# Design review: a minibinder against a bacterial four helix bundle protein

The starting design was a 94-residue minibinder that laid two helices along its target, a bacterial four helix bundle protein.

Target sequence: MNNIAEGFERKSNNEFKHFLFIAKGSCGEIRSMLYLAKDLNKISDDDFKLLFAMSEEVSKMLSGLIKCL

Starting design: KKKKKKRKKLIKAIKKYASKLIKQLKKALKALKKLQKVMKKLEEAEDDDDELIKKKIEKYEKTKKVLKVIISHAKEMKKTLKKLLEADDDDDDQ

Co-folded model of the target and the binder:
């Protein structure tokens, strides 16, 4: 196998993982701010439930993807 | 008026993080497409033992499909946040 190609693949795979971890962090920040908005009565209960579920679905899919790498 | 301003500021902040999420997912997709190009060139160059390369190509294709679904969901969330901001502008003028 070409060692240069293996090194490029490994570096590109690490870059891919890095962006996924950053994206997962953003999901966590979104959920934290949704709790704040709910606690301050700035969004309705229905809007909180919808947006929280959307954020959690994204986070779950990201976690599953990261696990397979 | 102050409560409305704080609500808009908070929702805008959440939407900004949703935009950051989408941006990072698109960067991940770019990196994955580069991986796929490299793996395809390796497969075309190899006559023998390509089993590992074929498995990685299949894996990256499946990963790309999942990542596109994740991006679609993140865009849907951002749209919902945008609708909340637009509703405030319309309803609170009354």
């Amino acid at each position: 196998m070409n060692n240069i190609a293996e090194g490029f693949e490994r570096k590109s795979n690490n870059e891919f993982k890095h962006f996924l971890f950053i994206a997962k962090g953003s999901c966590g920040e979104i959920r934290s701010m949704l709790y704040l908005a709910k606690d301050l009565n700035k969004i309705s209960d229905d809007d909180f439930k919808l947006l929280f579920a959307m954020s959690e679905e994204v986070s779950k899919m990201l976690s599953g993807l990261i696990k397979c790498l | 008026k102050k409560k409305k301003k704080k609500r808009k500021k908070l929702i805008k902040a959440i939407k900004k993080y949703a935009s950051k999420l989408i941006k990072q997912l698109k960067k991940a997709l770019k990196a994955l497409k580069k991986l796929q190009k490299v793996m395809k060139k390796l497969e075309e160059a190899e006559d023998d033992d390509d089993e590992l390369i074929k498995k990685k190509i299949e894996k990256y294709e499946k990963t790309k499909k999942v990542l596109k679904v994740i991006i679609s969901h993140a865009k849907e969330m951002k749209k919902t946040l945008k609708k909340l901001l637009e509703a405030d502008d319309d309803d609170d003028d009354q």

All structures and binding effects described here were computed, and none was measured.

Binder helix 1 ran from target K42 past M33, A23 and F16 to A5. Helix 2 returned from target E9 along L65, M61 and M54 to D47. Most contacts were nonpolar, with polar links from binder K56 and Y60 to target E9, and from binder R7 and K59 to the target backbone. Each round mutated the best design so far, called the reference, and was compared with it.

## Round 1: A28M+L67R+A74F

In this binder, A28M+L67R+A74F was predicted to reduce binding sharply. Binder A28 and L67 had rested against target F16, with L67 also meeting L65, while A74 grazed target V58. The mutant could not be placed reliably, so its contacts are unknown. Crowding at the former alanines or a charge in a nonpolar patch may have been responsible.

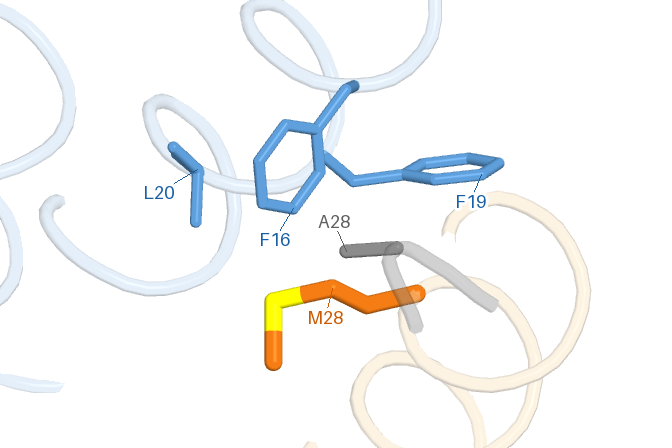
A28M beside target F16, F19 and L20, with the old side chain in gray, the new one in orange and target residues in blue. These views use one predicted model apiece and draw its polar contacts as dashes; some don't hold up in repeat predictions, and the text doesn't count them.

## Round 2: A28N+H73S+L84A

The predicted affinity conferred by A28N+H73S+L84A trailed far behind that of the reference. Binder N28 extended beyond target F16 to F19 and L20, putting an amide among nonpolar side chains. S73 only brushed target V58 and M61, where histidine had lain against E57 and M61, and A84 still met D47. Burying the amide and thinning the packing were both plausible costs.

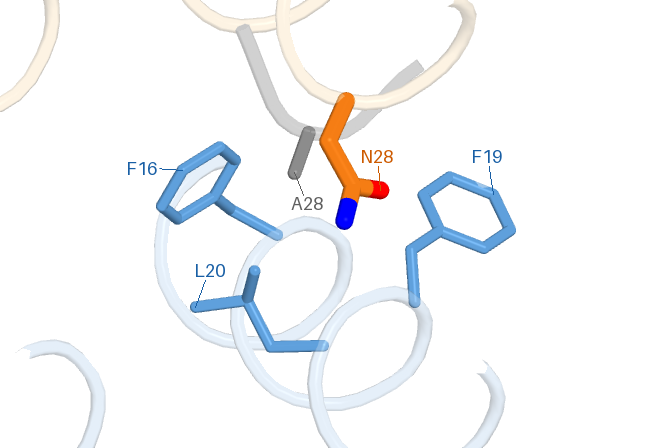
A28N with target F16, F19 and L20.

## Round 3: K56Q+L81N

Where K56Q+L81N was made, the binder's modelled affinity fell steeply. Binder K56 had formed a salt bridge with target E9, whereas the neutral glutamine held no lasting contact. N81 retained little of the leucine's contact with target L51. Either the lost charge pair or the lost hydrophobic packing could explain the fall.

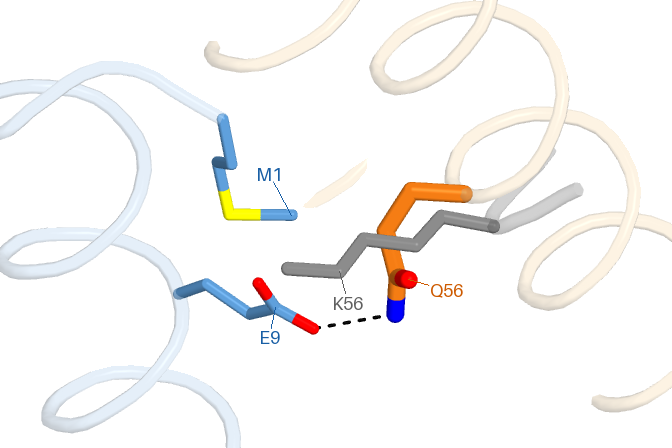
K56Q with target M1 and E9.

## Round 4: A31V+L35I+L84I

A31V+L35I+L84I was predicted to boost binding, and all three mutations were carried forward. Binder V31 kept the alanine's contacts with target E15 and F16 and added S12 and F19. I35 stayed on target S12 and N13 but left E9, while I84 reached L51 as well as D47. Binder Y60 also gained a hydrogen bond to target N13. The branched side chains probably fitted the surface more closely, though no single mutation could be credited.

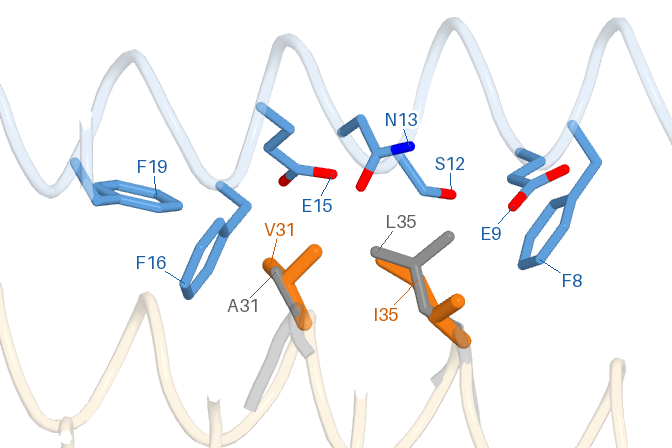
A31V and L35I with target S12, N13, E15, F16 and F19.

## Round 5: R7M+M39Q

The computed affinity with R7M+M39Q lay far below that of the new reference. Binder M7 still lay against target K42 but could not donate the arginine's hydrogen bond to its backbone. Position 39 skimmed target E9 before and after. Elsewhere, binder Y60 lost its packing against target E9, and I84 lost L51. The missing hydrogen bond may have contributed, together with this wider loosening.

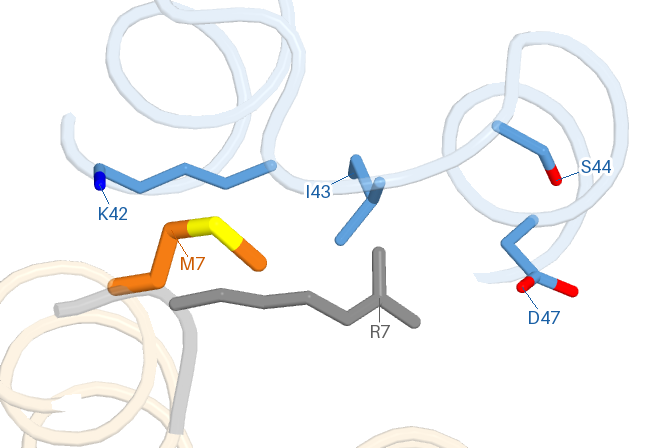
R7M with target K42, I43, S44 and D47.

## Round 6: L10F+Y17N+K59S

With L10F+Y17N+K59S, predicted affinity was roughly preserved, and the reference stood. Binder F10 added target L36 to A37 and K42. N17 kept target I30 but gave up E29 and M33, and S59 lost the lysine's hydrogen bond to the backbone of target C68. Gains may have offset losses. Binder R7 also lost its backbone hydrogen bond, suggesting that this bond alone did not explain round 5.

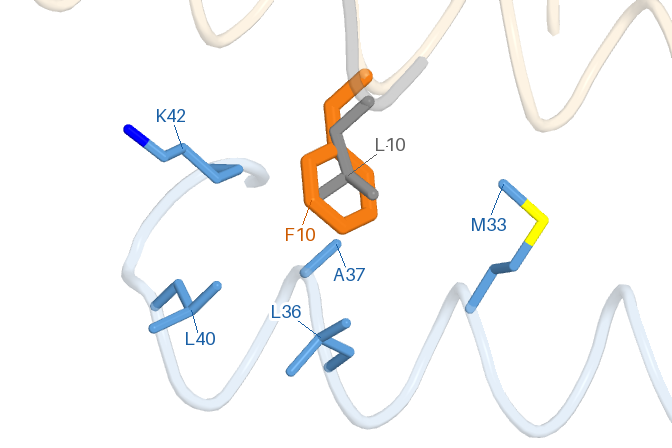
L10F with target M33, L36, A37, L40 and K42.

## Round 7: Q24N+T63A

In this binder, Q24N+T63A improved predicted binding, and both mutations joined the reference. Binder N24 kept target I22 but left A23. A63 only grazed target F16, L65 and L69, where threonine had sat against F16 and L65. Meanwhile, binder A28 gained target L20 and L52 gained M1, although V31 lost S12. The reduced direct contacts did not explain the improvement; smaller side chains may have let the helices settle better.

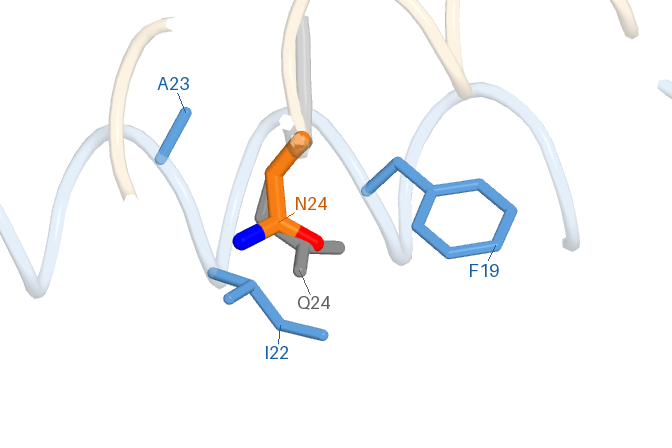
Q24N with target F19, I22 and A23.

## Round 8: K6E+I11M

The modelled affinity conferred by K6E+I11M about equalled that of the reference, so neither was kept. Binder E6 formed a salt bridge with target K42, and M11 settled against I43, both replacing marginal contacts. Binder M77 lost target I30. An exposed salt bridge often gains little over contact with water, which may be why the new pair brought no clear benefit.

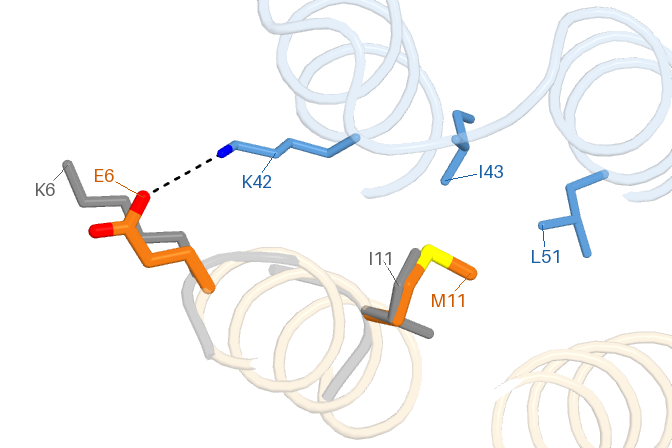
I11M and K6E with target K42, I43 and L51.

## Round 9: Y17G+V66T+T80I

Where Y17G+V66T+T80I was made, computed affinity held about level, leaving the reference unchanged. Binder G17 surrendered the tyrosine's packing against target E29, I30 and M33. T66 still met target L65, and I80 spread from L51 onto L50 and M54. That added nonpolar contact may have compensated, or the tyrosine may have contributed less than its size suggested.

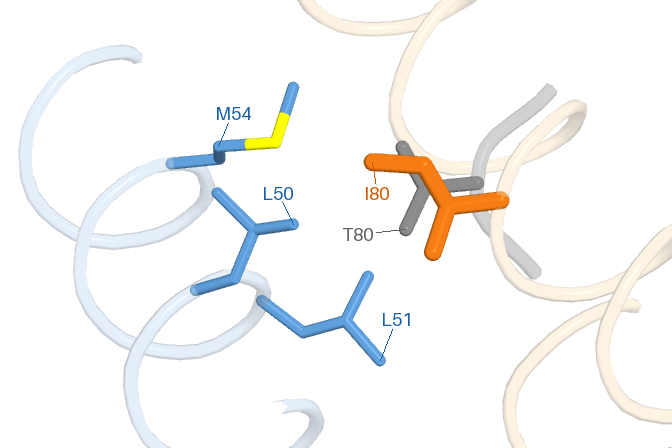
T80I with target L50, L51 and M54.

## Round 10: K6E+D48G

K6E+D48G did not appreciably alter predicted binding and was not retained. Binder E6 again paired with target K42, while loop position 48 made no stable target contact as either aspartate or glycine. This strengthened the inference that the extra salt bridge was worth little.

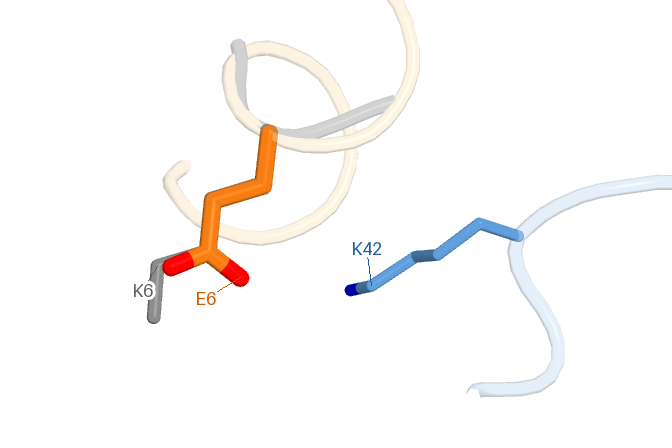
K6E with target K42.

## Round 11: K56F+Y60L

The affinity predicted for K56F+Y60L fell far short of the reference's. Binder F56 still touched target E9 but could not form a salt bridge. L60 lost the tyrosine's hydrogen bonds to target E9 and N13, along with its packing. Binder K59 gained a hydrogen bond to the backbone of target C68 without rescuing the design. Together with round 3, this suggested that E9 needs polar partners.

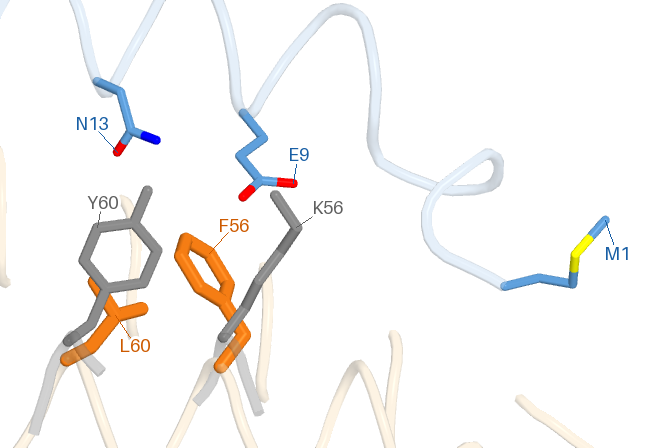
K56F and Y60L with target M1, E9 and N13.

## Round 12: L32I+M77R

With L32I+M77R, the binder's modelled affinity dropped sharply. Binder I32 stayed against target F16. R77 hydrogen-bonded to target S55 and the M54 backbone but lost the methionine's contact with I30, and binder I14 came away from target I30 and L34. Arginine was the likelier cause, since hydrogen bonds may not repay the cost of burying a charge in a largely nonpolar site.

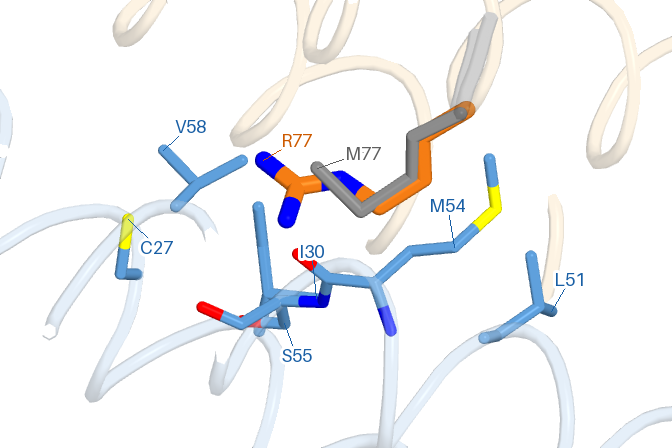
M77R with target C27, I30, L51, M54, S55 and V58.

## Round 13: I11M+L32V

I11M+L32V left predicted binding essentially unchanged and was not carried forward. Binder M11 again engaged target I43, and M77 again lost I30, possibly an even trade. V32 maintained the contact with target F16, so a smaller aliphatic side chain appeared adequate there.

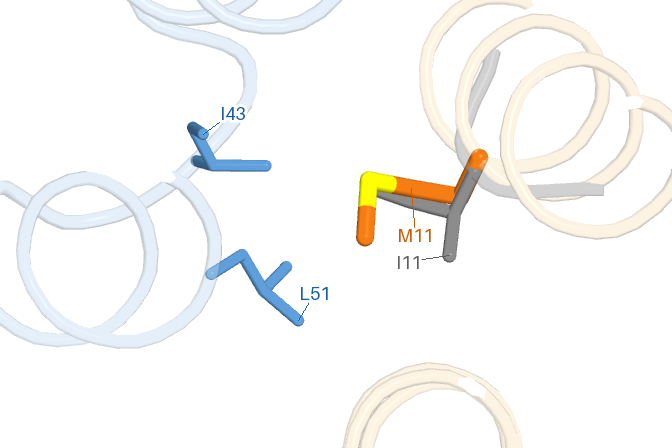
I11M with target I43 and L51.

## Round 14: Y17T+L21I+D50P

The computed affinity conferred by Y17T+L21I+D50P roughly matched that of the reference, which stayed in place. Binder T17 kept target I30 and M33 and exchanged E29 for S26. I21 kept target C27 and gained S26 while leaving A23 and V58. Loop residue P50 lost a faint contact with target M1. This stretch of helix 1 seemed able to repack at little cost.

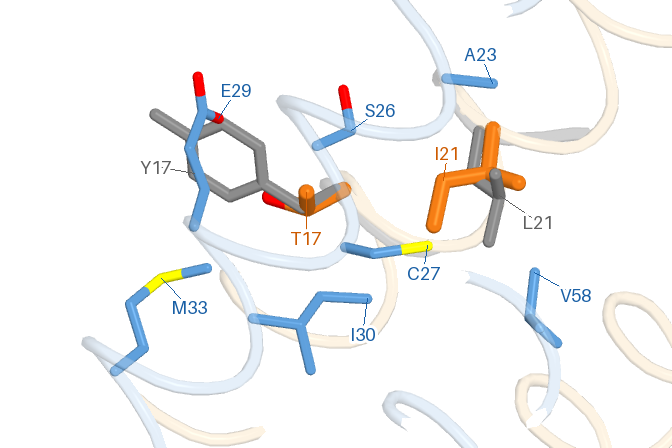
L21I and Y17T with target A23, S26, C27, E29, I30, M33 and V58.

## Round 15: K20Y+K27L+L32I

Where K20Y+K27L+L32I was made, predicted affinity stayed about the same, and nothing was adopted. Binder Y20 lay against target I22, which the lysine had only skimmed. L27 and I32 preserved the contacts with target F19 and F16, respectively. Extra hydrophobic surface brought no evident gain here, and the tolerance of L32I pointed further toward M77R as the problem in round 12.

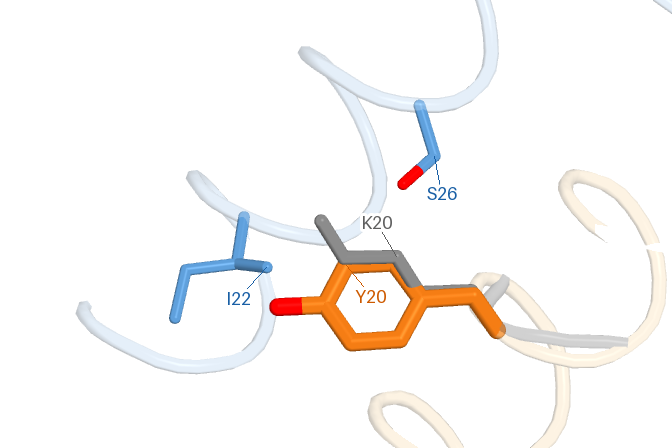
K20Y with target I22 and S26.

## Round 16: L67T+M77W

In this binder, L67T+M77W was predicted to reduce binding. Binder T67 kept only a trace of the leucine's contact with target F16. W77 retained target I30, M54 and S55, added C27 and hydrogen-bonded to the L51 backbone. However, binder I14 lost target I30 and L34, and L10 lost K42. The bulky indole may have displaced helix 1, or the small, polar threonine may have left the F16 patch poorly covered.

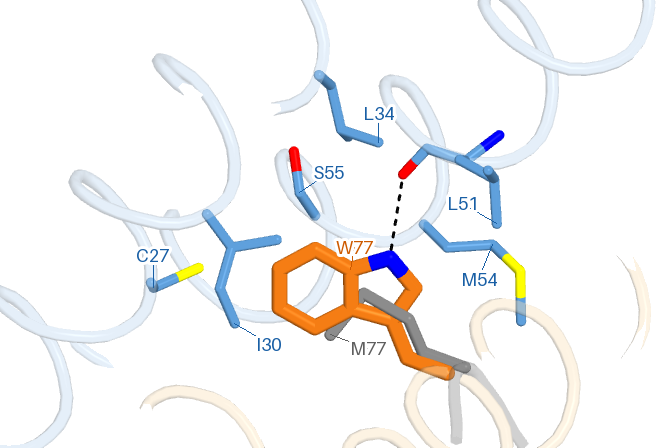
M77W with target C27, I30, L34, L51, M54 and S55.

## Round 17: K6Y+A18M+L67Y

The modelled affinity with K6Y+A18M+L67Y was on a par with that of the reference, which was retained. Binder Y6 made no persistent contact. M18 reached target I30 more fully than alanine had, while binder I14 lost I30 and L34. Y67 left target F16 and only brushed L65, suggesting that direct contact between position 67 and F16 was dispensable in this combination.

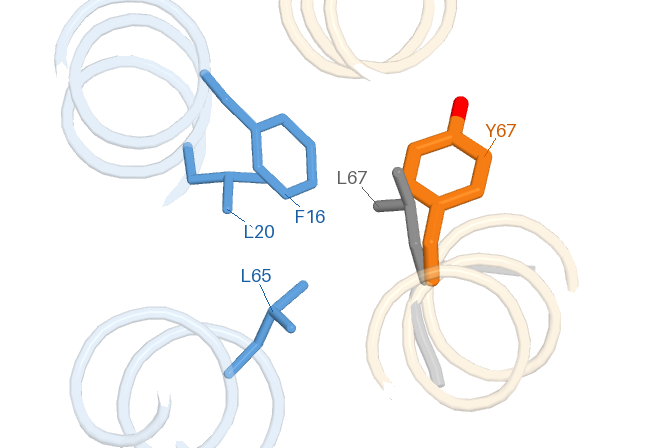
L67Y with target F16, L20 and L65.

## The final design: Q24N+A31V+L35I+T63A+L84I

The best design emerged in round 7 and included the mutations from round 4. It was predicted to bind far better than the starting design, with a confidently modelled interface.

Final design: KKKKKKRKKLIKAIKKYASKLIKNLKKALKVLKKIQKVMKKLEEAEDDDDELIKKKIEKYEKAKKVLKVIISHAKEMKKTLKKILEADDDDDDQ

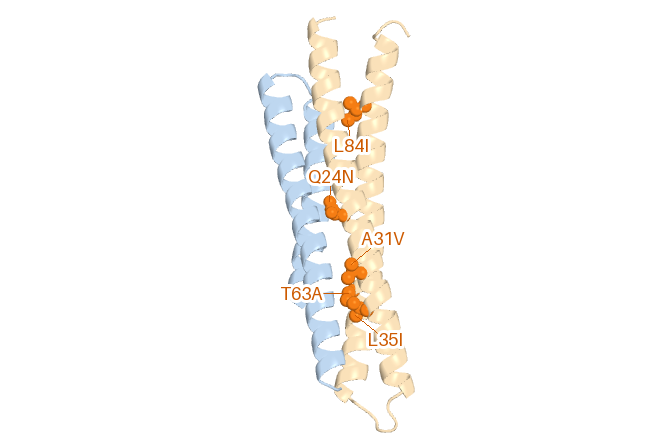
The final complex, with the target in pale blue, the binder in pale orange and the side chains that differ from the start as orange spheres.

## What this target wants from a binder

The predictions favored a long nonpolar face of moderately sized side chains. Binder A28, V31 and L32 covered target F16 and its neighbors, with I35 beside S12. Binder I14 and M77 met around target I30, I70 lay against target M61, L62 and L65, and binder L81 and I84 covered target L51. Improvements came with branched aliphatic residues at binder positions 31, 35 and 84 as a group, and with smaller residues at 24 and 63 as a pair.

They also favored keeping the binder's polar anchors: a positive charge at 56 for target E9, a hydrogen-bonding tyrosine at 60 for E9 and N13, and, less certainly, arginine at 7 near target K42. Binder position 17 accepted asparagine, glycine and threonine, while designs with added contacts at 6, 11 or 20 gained nothing overall.

The predictions disfavored designs that removed the partners of target E9, put arginine or tryptophan at binder position 77, enlarged A28, or replaced H73 or L81 with smaller polar residues. Arginine and threonine at 67 were also suspect, although tyrosine was tolerated. Because every round combined mutations, these preferences for individual positions remain inferences.